# Side-chain swaps in an antibody Fv against a Paenibacillus DUF960 protein

The target, a DUF960 domain-containing protein from Paenibacillus, ends in a tyrosine, and the starting antibody Fv gathers several heavy-chain residues around it. Nothing here has been assayed: all structures and effects on binding are model predictions.

Target sequence: MSSSFGSKRYVSRGVNKIVSPELQLTLRALVDEQVRNGLEMDYLQIFDLSIGEVHGRKVQKVMHRQEQPVRCKETILPSVRKPVNMTVWVIDSGDYVTMLLPSEY

Starting Fv: VH: QVQLKESGPGLVAPSQSLSITCTVSGFSEGRYMVHWVRQPPGKGLEWLGMMFGKSGAKYNSALKSRLSISKDNSKSQVFLKMNSLQTDDTAMYYCASKEIPDNGGIEYWGQGTSVTVSS VL: DIVMTQSPSSLAMSVGQKVTMNCKSSQSLLLKLLDENLLAWYQQKPGQSPKLLIYFASDRASGVPDRFIGSGSGTDFTLTISSVEAEDLADYFCQQSYSDDITFGGGTKVEIK

Co-folded model of the target and the binder:
């Protein structure tokens, strides 16, 4: 049996089209960090991505949250070249893990 | 070959619970999402709910208080439970699925199982 | 809930005629982020389960003949059978997946004279 979010990983067509590979890897690493730290994981991990500004420069803001138990953590990613505004889900389905847009479920 | 097959009780008394099993086979990577849909005799289709992740489900908001969807991955089975049945719950009950992540339509349908709610 | 309204409720056509049926949603089904309309069409022949014909408003599912043509955007969608065949006798349903509460239209019954 795989640990939480440890099964085979897939990325949807919509995410591949709009979210850079660099950002995809970062979002996955944020999930993996919480798993490695032994935190209780909801099967639905939510990433609210927004464009922020630090010292006049655009940055990627990432609000990483889950509903059960409630958890939120903001991360600022200053080196993301093309920041985006959107929501991305990472869902643990047991035998596989999918990164996708909410509309793709 | 992708196949879904529903197995249900056929006849249920009013106020009792319905349990239906959907057995799923043939998905090449085991990536699937099951929807439950019903169709009263001579009427249209009504979505009941779907699996969501490894342990959750989403439900038709009008029926949510009476519904439970669960799965047993080791047997490739998805279960629908509906409580407090009344005669207007008489319908053909379908399980149907799509591969995830995939197209926007529900591609594979079981042949359905008929449920009659009658004393 | 997004209400899906289909018209006409029924129609009868001779083999070879063009069949057109409509589906209207109470809200736009266009997901602007991906430029996709989250609408599907299903065929249900007498005594059978539904069969997916069209997804994303205009894309034919695998094995669906070219005579089935989906079109439209936003709130107004059309399924056309360019030259109807006897085997196309069925009920046809549209379905939206834009909201969490998936809903179907009431259907259009196609009969062959």
């Amino acid at each position: 049996m795989s640990s939480s979010f440890g099964s085979k990983r897939y990325v949807s067509r919509g995410v591949n089209k709009i979210v850079s590979p660099e950002l995809q890897l970062t979002l996955r690493a944020l999930v993996d960090e919480q798993v490695r730290n032994g935190l209780e994981m909801d099967y639905l991990q939510i990433f609210d991505l927004s464009i922020g500004e630090v010292h006049g420069r655009k940055v990627q803001k990432v609000m990483h949250r889950q509903e059960q138990p409630v958890r939120c953590k903001e991360t600022i990613l200053p080196s993301v070249r093309k920041p985006v505004n959107m929501t991305v889900w990472v869902i643990d389905s047991g035998d596989y893990v999918t990164m996708l847009l909410p509309s793709e479920y | 070959q992708v196949q879904l097959k529903e197995s249900g009780p056929g006849l249920v008394a009013p106020s009792q619970s319905l349990s239906i099993t959907c057995t799923v086979s043939g998905f090449s990577e085991g990536r699937y999402m099951v929807h439950w849909v019903r169709q009263p005799p001579g009427k249209g289709l009504e979505w009941l709910g779907m699996m969501f992740g490894k342990s959750g489900a989403k439900y038709n908001s009008a029926l949510k208080s009476r519904l439970s969807i669960s799965k047993d991955n080791s047997k490739s089975q998805v279960f629908l439970k509906m409580n407090s049945l009344q005669t207007d719950d008489t319908a053909m009950y379908y399980c149907a699925s799509k591969e995830i992540p995939d197209n926007g339509g529900i591609e594979y349908w079981g042949q359905g199982t008929s449920v009659t709610v009658s004393s | 809930d997004i209400v899906m309204t289909q018209s006409p409720s029924s129609l009868a056509m001779s083999v070879g005629q063009k069949v057109t049926m409509n589906c209207k949603s109470s809200q736009s089904l266009l997901l602007k982020l991906l430029d996709e309309n989250l609408l599907a069409w299903y065929q249900q022949k007498p005594g059978q389960s539904p069969k997916l014909l069209i997804y994303f408003a205009s894309d034919r599912a695998s094995g669906v003949p070219d005579r089935f043509i989906g079109s439209g955007s936003g709130t107004d969608f059309t399924l056309t059978i360019s030259s109807v065949e006897a085997e196309d006798l069925a009920d046809y349903f549209c379905q939206q997946s834009y909201s969490d509460d998936i809903t179907f239209g009431g259907g259009t019954k196609v009969e062959i004279k």

H: and L: mark heavy- and light-chain residues, while target residues, such as the terminal Y105, have no prefix. Numbering is sequential along each chain and follows no antibody scheme. Each mutant is built on and compared with the template, the best design up to that point.

## CDR-H1, CDR-H2 and the target's tyrosines

The first mutant combines H:R31W, H:F52Y and H:G56F. In the template, H:R31 lies against Y10 and Y96, H:F52 contacts Y43, L44, W89, I91 and Y105, and H:G56 grazes Y43. The mutant comes out far behind in the prediction. It cannot be placed reliably on the target, so its contacts are unknown. All three swaps add bulk, which may overcrowd the interface.

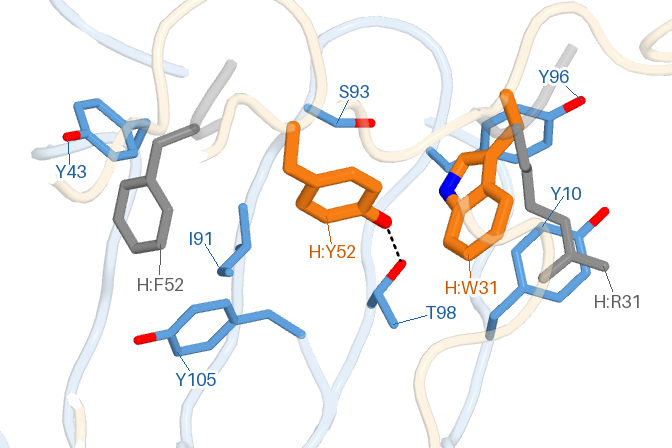
H:F52Y and H:R31W near Y10, Y43, Y96 and Y105, with old side chains gray, new ones orange and target residues blue. Only one of the repeated predictions is pictured each time, with dashes for its possible hydrogen bonds; the text follows the consensus of the predictions, so the two can differ.

H:F52L alone replaces the ring that spans that hydrophobic cluster. Predicted binding is greatly improved, and this mutant becomes the template. Leucine keeps Y43, I91 and Y105 but gives up L44 and W89. Elsewhere, H:K98 gains a hydrogen bond to the E104 backbone and L:L31 loosens from S103. The smaller, still nonpolar side chain probably fits more easily, even though it touches less.

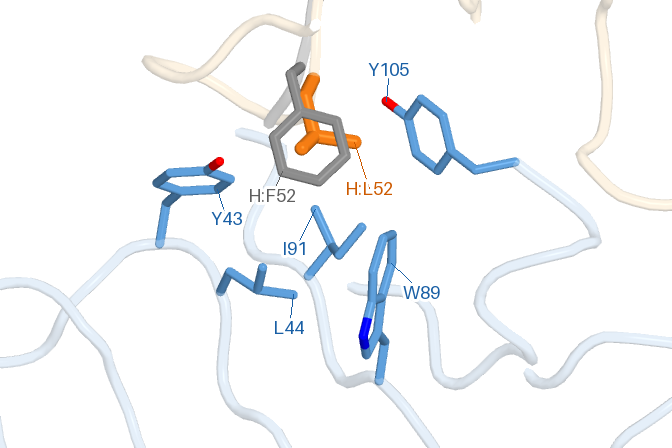
H:F52L among Y43, L44, W89, I91 and Y105.

H:R31Y and L:L33V replace the arginine on Y10 and Y96 and a leucine touching I18 and M86. The pair is predicted to be strongly deleterious. The tyrosine trades Y10 for T98, the valine reaches only I18, and the H:G53 backbone loses its hydrogen bond to Y105. New Y105 contacts from H:K58 and H:K98 apparently do not compensate, and either swap could be responsible.

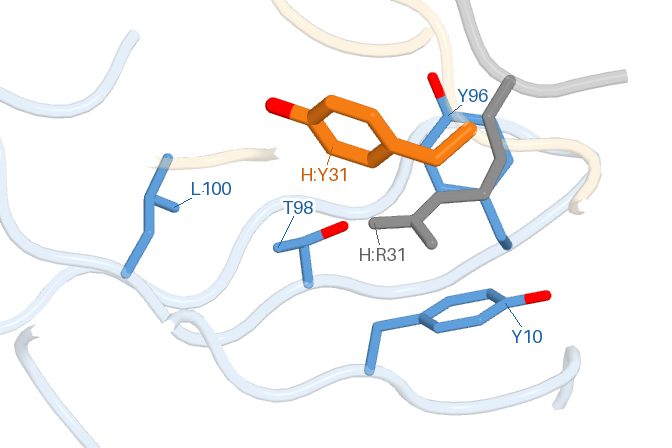
H:R31Y beside Y10, Y96, T98 and L100.

H:M33V shortens a side chain that rests against Y105. Predicted binding is essentially unchanged, and the template stays. Valine still meets Y105, suggesting that methionine's length is unnecessary. H:L52 loses I91, and the H:K98 hydrogen bond moves from the backbone of E104 to that of Y105.

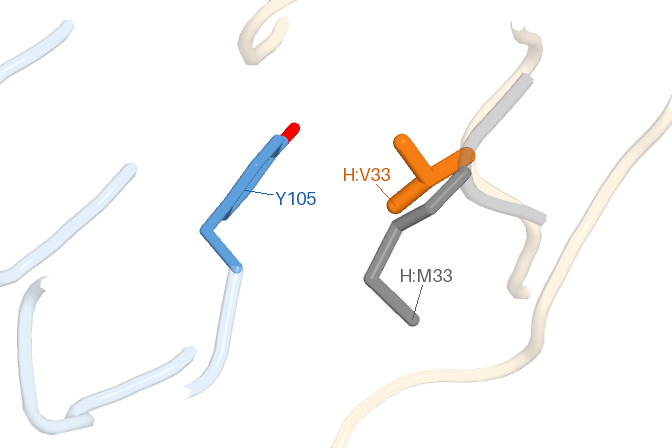
H:M33V next to Y105.

## CDR-L1 and the loops around the C-terminus

H:A57S, L:L33I and L:L34Q come together. H:A57 only brushes Y43, L:L33 touches I18 and M86, and L:L34 covers G14, I18 and L101. This mutant underperforms badly in silico. The serine and isoleucine keep their predecessors' contacts, whereas the glutamine retains L101, leaves G14 and I18, and hydrogen-bonds to S103. A polar amide on a hydrophobic patch is a plausible cause, though it is not tested alone.

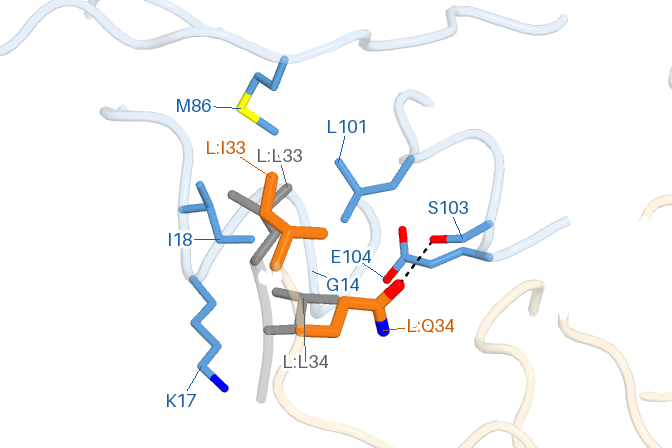
L:L34Q and L:L33I near G14, I18, M86, L101 and S103.

H:M33V returns alongside H:I100L and L:L31E. In the template, H:M33 touches Y105, H:I100 has no persistent partner, and L:L31 skims S103. The combination is predicted to be advantageous, and all three swaps enter the template. H:V33 and H:L100 both contact Y105, while L:E31 lies against S103 and hydrogen-bonds to it, as suits a carboxylate beside a hydroxyl. H:E29 loses its K8 salt bridge and its packing with Y10, and H:L52 loses I91. Since H:M33V alone is neutral, the gain probably involves one or both of the others.

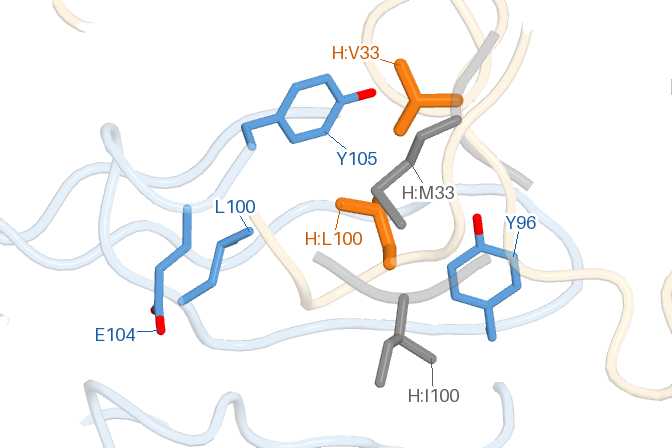
H:I100L and H:M33V near Y96, L100, E104 and Y105.

H:V33M and H:K54L alter a valine on Y105 and a lysine that runs along Y43, D92, S93 and G94, holding D92 by a salt bridge and a backbone hydrogen bond. Predicted binding is sharply reduced. Methionine keeps Y105, and leucine keeps the backbone bond but forfeits the salt bridge and Y43. Given the earlier tolerance at H:33, losing the lysine is the likelier cause.

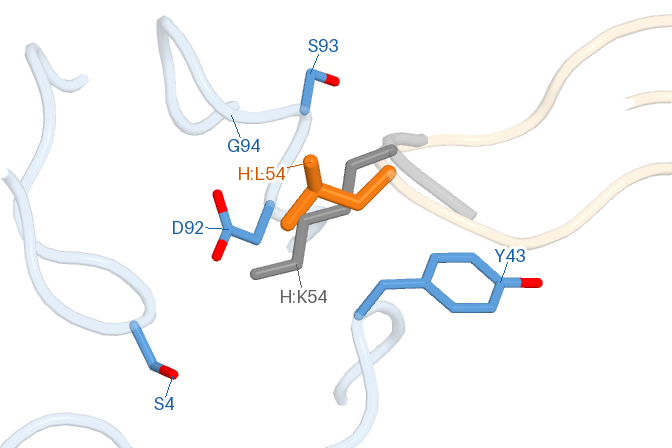
H:K54L beside Y43, D92, S93 and G94.

H:R31G, H:Y32F and L:L33A each remove atoms. H:R31 contacts Y10 and Y96, the H:Y32 backbone hydrogen-bonds to Y96, and L:L33 now sits against M86 and L101. The set is predicted to be highly damaging. Phenylalanine preserves the backbone bond, but glycine and alanine only graze the target, and H:K54 loses Y43. Lost side-chain packing in both chains is a reasonable explanation.

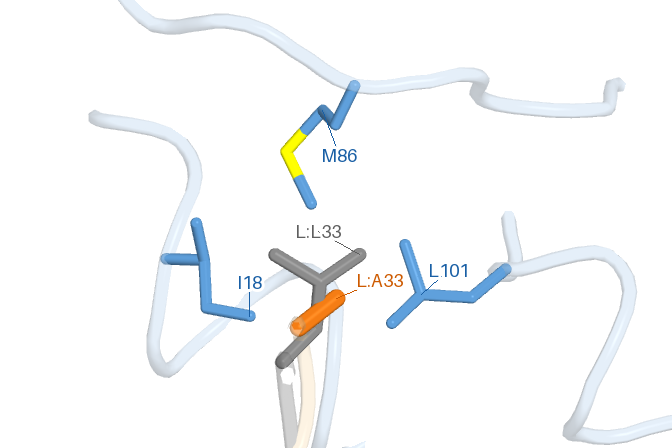
L:L33A facing I18, M86 and L101.

## CDR-H3 and its surroundings

H:L100M and L:F56V replace a leucine on Y105 and a phenylalanine in marginal contact with R13. The pair is predicted to be neutral and is not kept. Methionine touches Y105 and the target's L100, valine has no regular partner, and L:E36 forms a salt bridge with R13. These added contacts bring no evident net benefit.

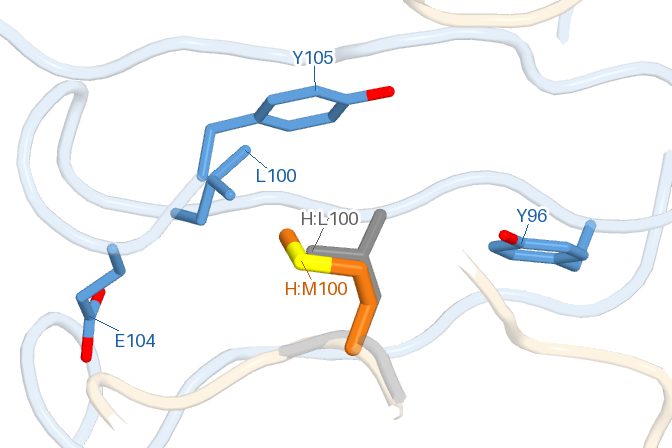
H:L100M near the target's Y96, L100, E104 and Y105.

H:V33M is next paired with H:N103H, changing the valine on Y105 and an asparagine with no lasting contact. The swaps are predicted to be tolerated, with no gain, so the template stands. Methionine again meets Y105, and histidine just reaches E104. H:P101 shifts from S12 to L100 and E104, while H:L100 loses Y105. Either nonpolar residue seems adequate at H:33.

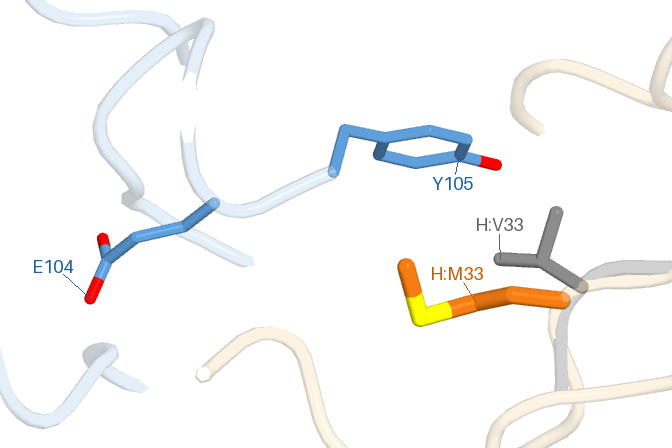
H:V33M beside E104 and Y105.

## The heavy-chain loops along the target's strands

H:G53V adds a side chain where the glycine backbone hydrogen-bonds to Y105. The mutant falls far behind in the prediction. Valine keeps that bond and presses against S93 and Y105, but its neighbors let go: H:M51 loses its backbone bond to Y105, H:Y32 its bond to Y96, and H:L52 its contact with Y43. A branched side chain probably pushes the loop out of position.

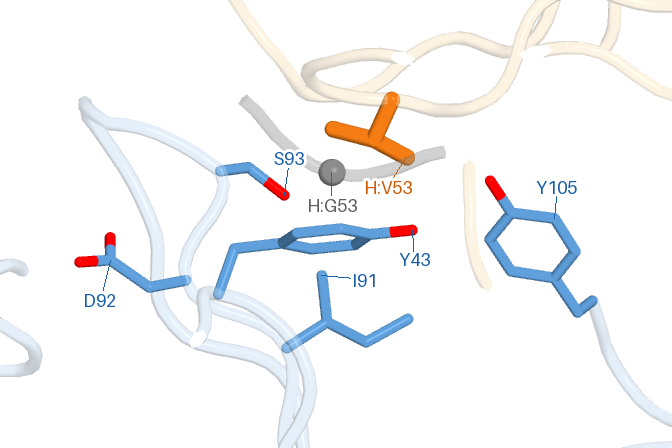
H:G53V among Y43, I91, D92, S93 and Y105.

H:E29F replaces a glutamate that hydrogen-bonds to Y10. Predicted binding is reduced. Phenylalanine finds no stable partner, and the bonds from H:Y32 to Y96 and from H:N73 to the S93 backbone also disappear. The swap seems to give up a polar contact without earning a hydrophobic one.

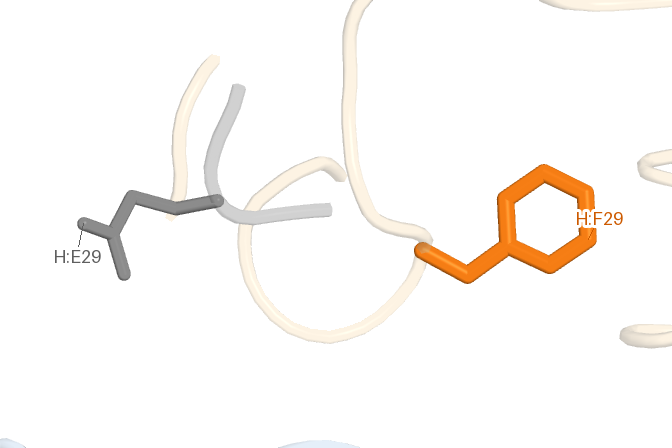
H:E29F, with the old binder laid onto the new pose and no target residue close enough to draw.

H:L52V and L:L34I replace leucines that touch Y43 and Y105, and L101 and E104, respectively. The mutant underperforms in silico. Valine retains both tyrosines, but isoleucine only skims G14, I18, L101 and E104, and H:K54 loses Y43. Both new side chains branch next to the backbone and may fit less well than leucine, though their effects cannot be separated.

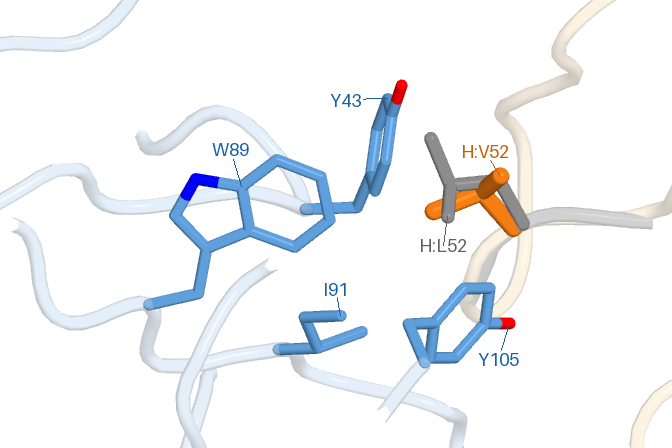
H:L52V among Y43, W89, I91 and Y105.

H:G53H and H:K54L change the glycine bonded to Y105 and the lysine paired with D92. Together they are predicted to be severely deleterious, and no trustworthy binding mode emerges. Crowding at H:53 and loss of the salt bridge would both be consistent with the earlier mutants at these positions.

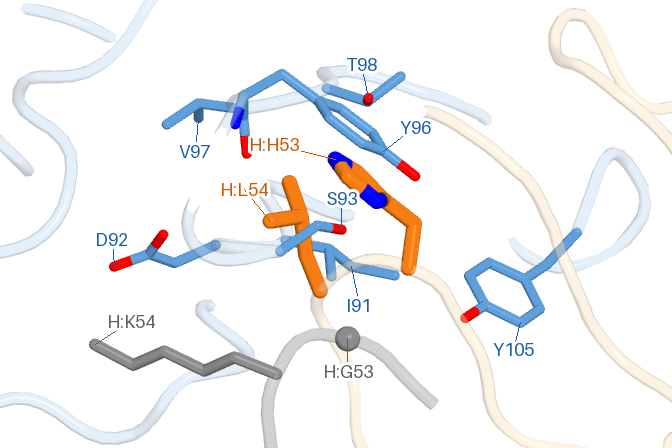
H:K54L and H:G53H near D92, S93, Y96 and Y105, with the mutant laid onto the template's pose.

## The rim near R13 and the loops beside Y105

L:E36Q and L:F56N replace a glutamate that has no consistent contact in this template and the phenylalanine grazing R13. Predicted binding is about the same, and neither swap is retained. Neither amide engages the target, suggesting that these positions contribute little here.

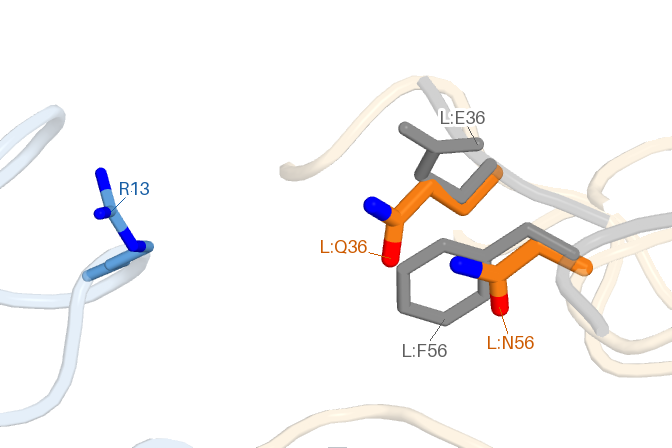
L:E36Q and L:F56N near R13.

H:L52P and H:L100F replace two leucines that touch Y105, the former also touching Y43. The mutant comes out behind in the prediction. The pose shifts: proline keeps Y105 and makes a backbone hydrogen bond to Y96, while phenylalanine does not settle on the target. H:V33 and H:M51 lose Y105, and new bonds to K8, D92 and S93 apparently fail to make up for the disturbance around that tyrosine.

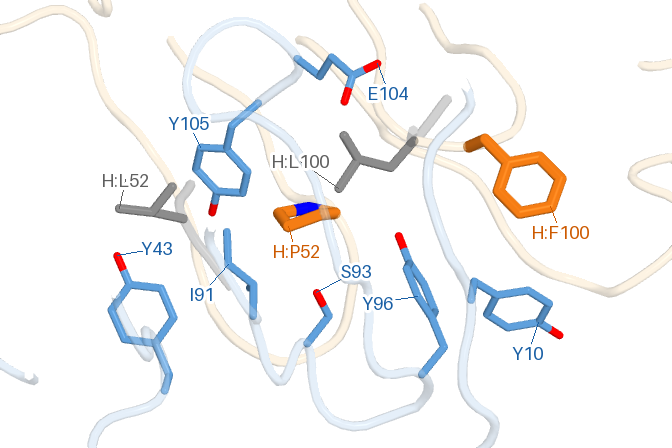
H:L100F and H:L52P near Y43, Y96, E104 and Y105.

H:G104P and L:E36Q alter two residues without persistent target contacts. This mutant outperforms the template in silico and replaces it. Neither new residue engages the target, but H:P101 gains Y96 and Y105, and H:D102 gains E104. H:L100 loses Y105, and the bonds from H:Y32 to Y96 and H:N73 to S93 lapse. Proline may stiffen CDR-H3 in a useful shape. The earlier neutral mutant containing L:E36Q fits that reading, but the proline is never tested alone.

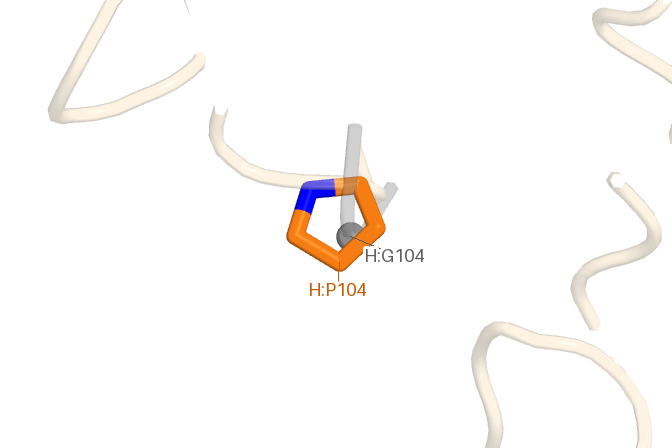
H:G104P, with no target residue close enough to draw.

## What the target wants from a binder

The best design carries H:M33V, H:F52L, H:I100L, H:G104P, L:L31E and L:E36Q. It comes out far ahead of the starting Fv in the prediction, with a confidently modelled interface.

Best design: VH: QVQLKESGPGLVAPSQSLSITCTVSGFSEGRYVVHWVRQPPGKGLEWLGMMLGKSGAKYNSALKSRLSISKDNSKSQVFLKMNSLQTDDTAMYYCASKELPDNPGIEYWGQGTSVTVSS VL: DIVMTQSPSSLAMSVGQKVTMNCKSSQSLLEKLLDQNLLAWYQQKPGQSPKLLIYFASDRASGVPDRFIGSGSGTDFTLTISSVEAEDLADYFCQQSYSDDITFGGGTKVEIK

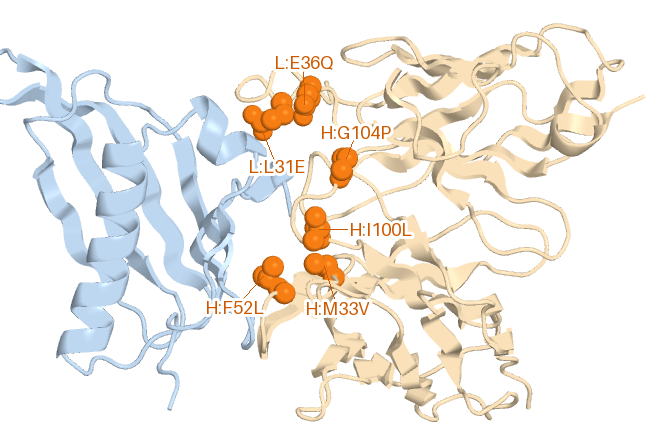
The whole complex, with the target pale blue, the binder pale orange and side chains that differ from the start as orange spheres.

The predictions favor a close but uncrowded fit around Y105, with nonpolar contacts from H:V33, H:M50, H:L52 and H:P101 and backbone hydrogen bonds from H:M51 and H:G53. The clearest single-swap evidence supports leucine over phenylalanine at H:52 and glycine at H:53, while H:33 accepts valine or methionine. A polar glutamate is preferred to phenylalanine at H:29, although it makes no regular contact in the best design.

Combined swaps give less certain support to lysine at H:54 opposite D92, arginine at H:31 against Y10 and Y96, and leucines at L:33 and L:34 over M86 and L101. They also favor designs with a hydrogen-bond partner for S103 at L:31 and proline at H:104.

The changes to avoid, on these predictions, are added bulk in CDR-H2, loss of the charge facing D92, and shorter or polar replacements for the leucines at L:33 and L:34.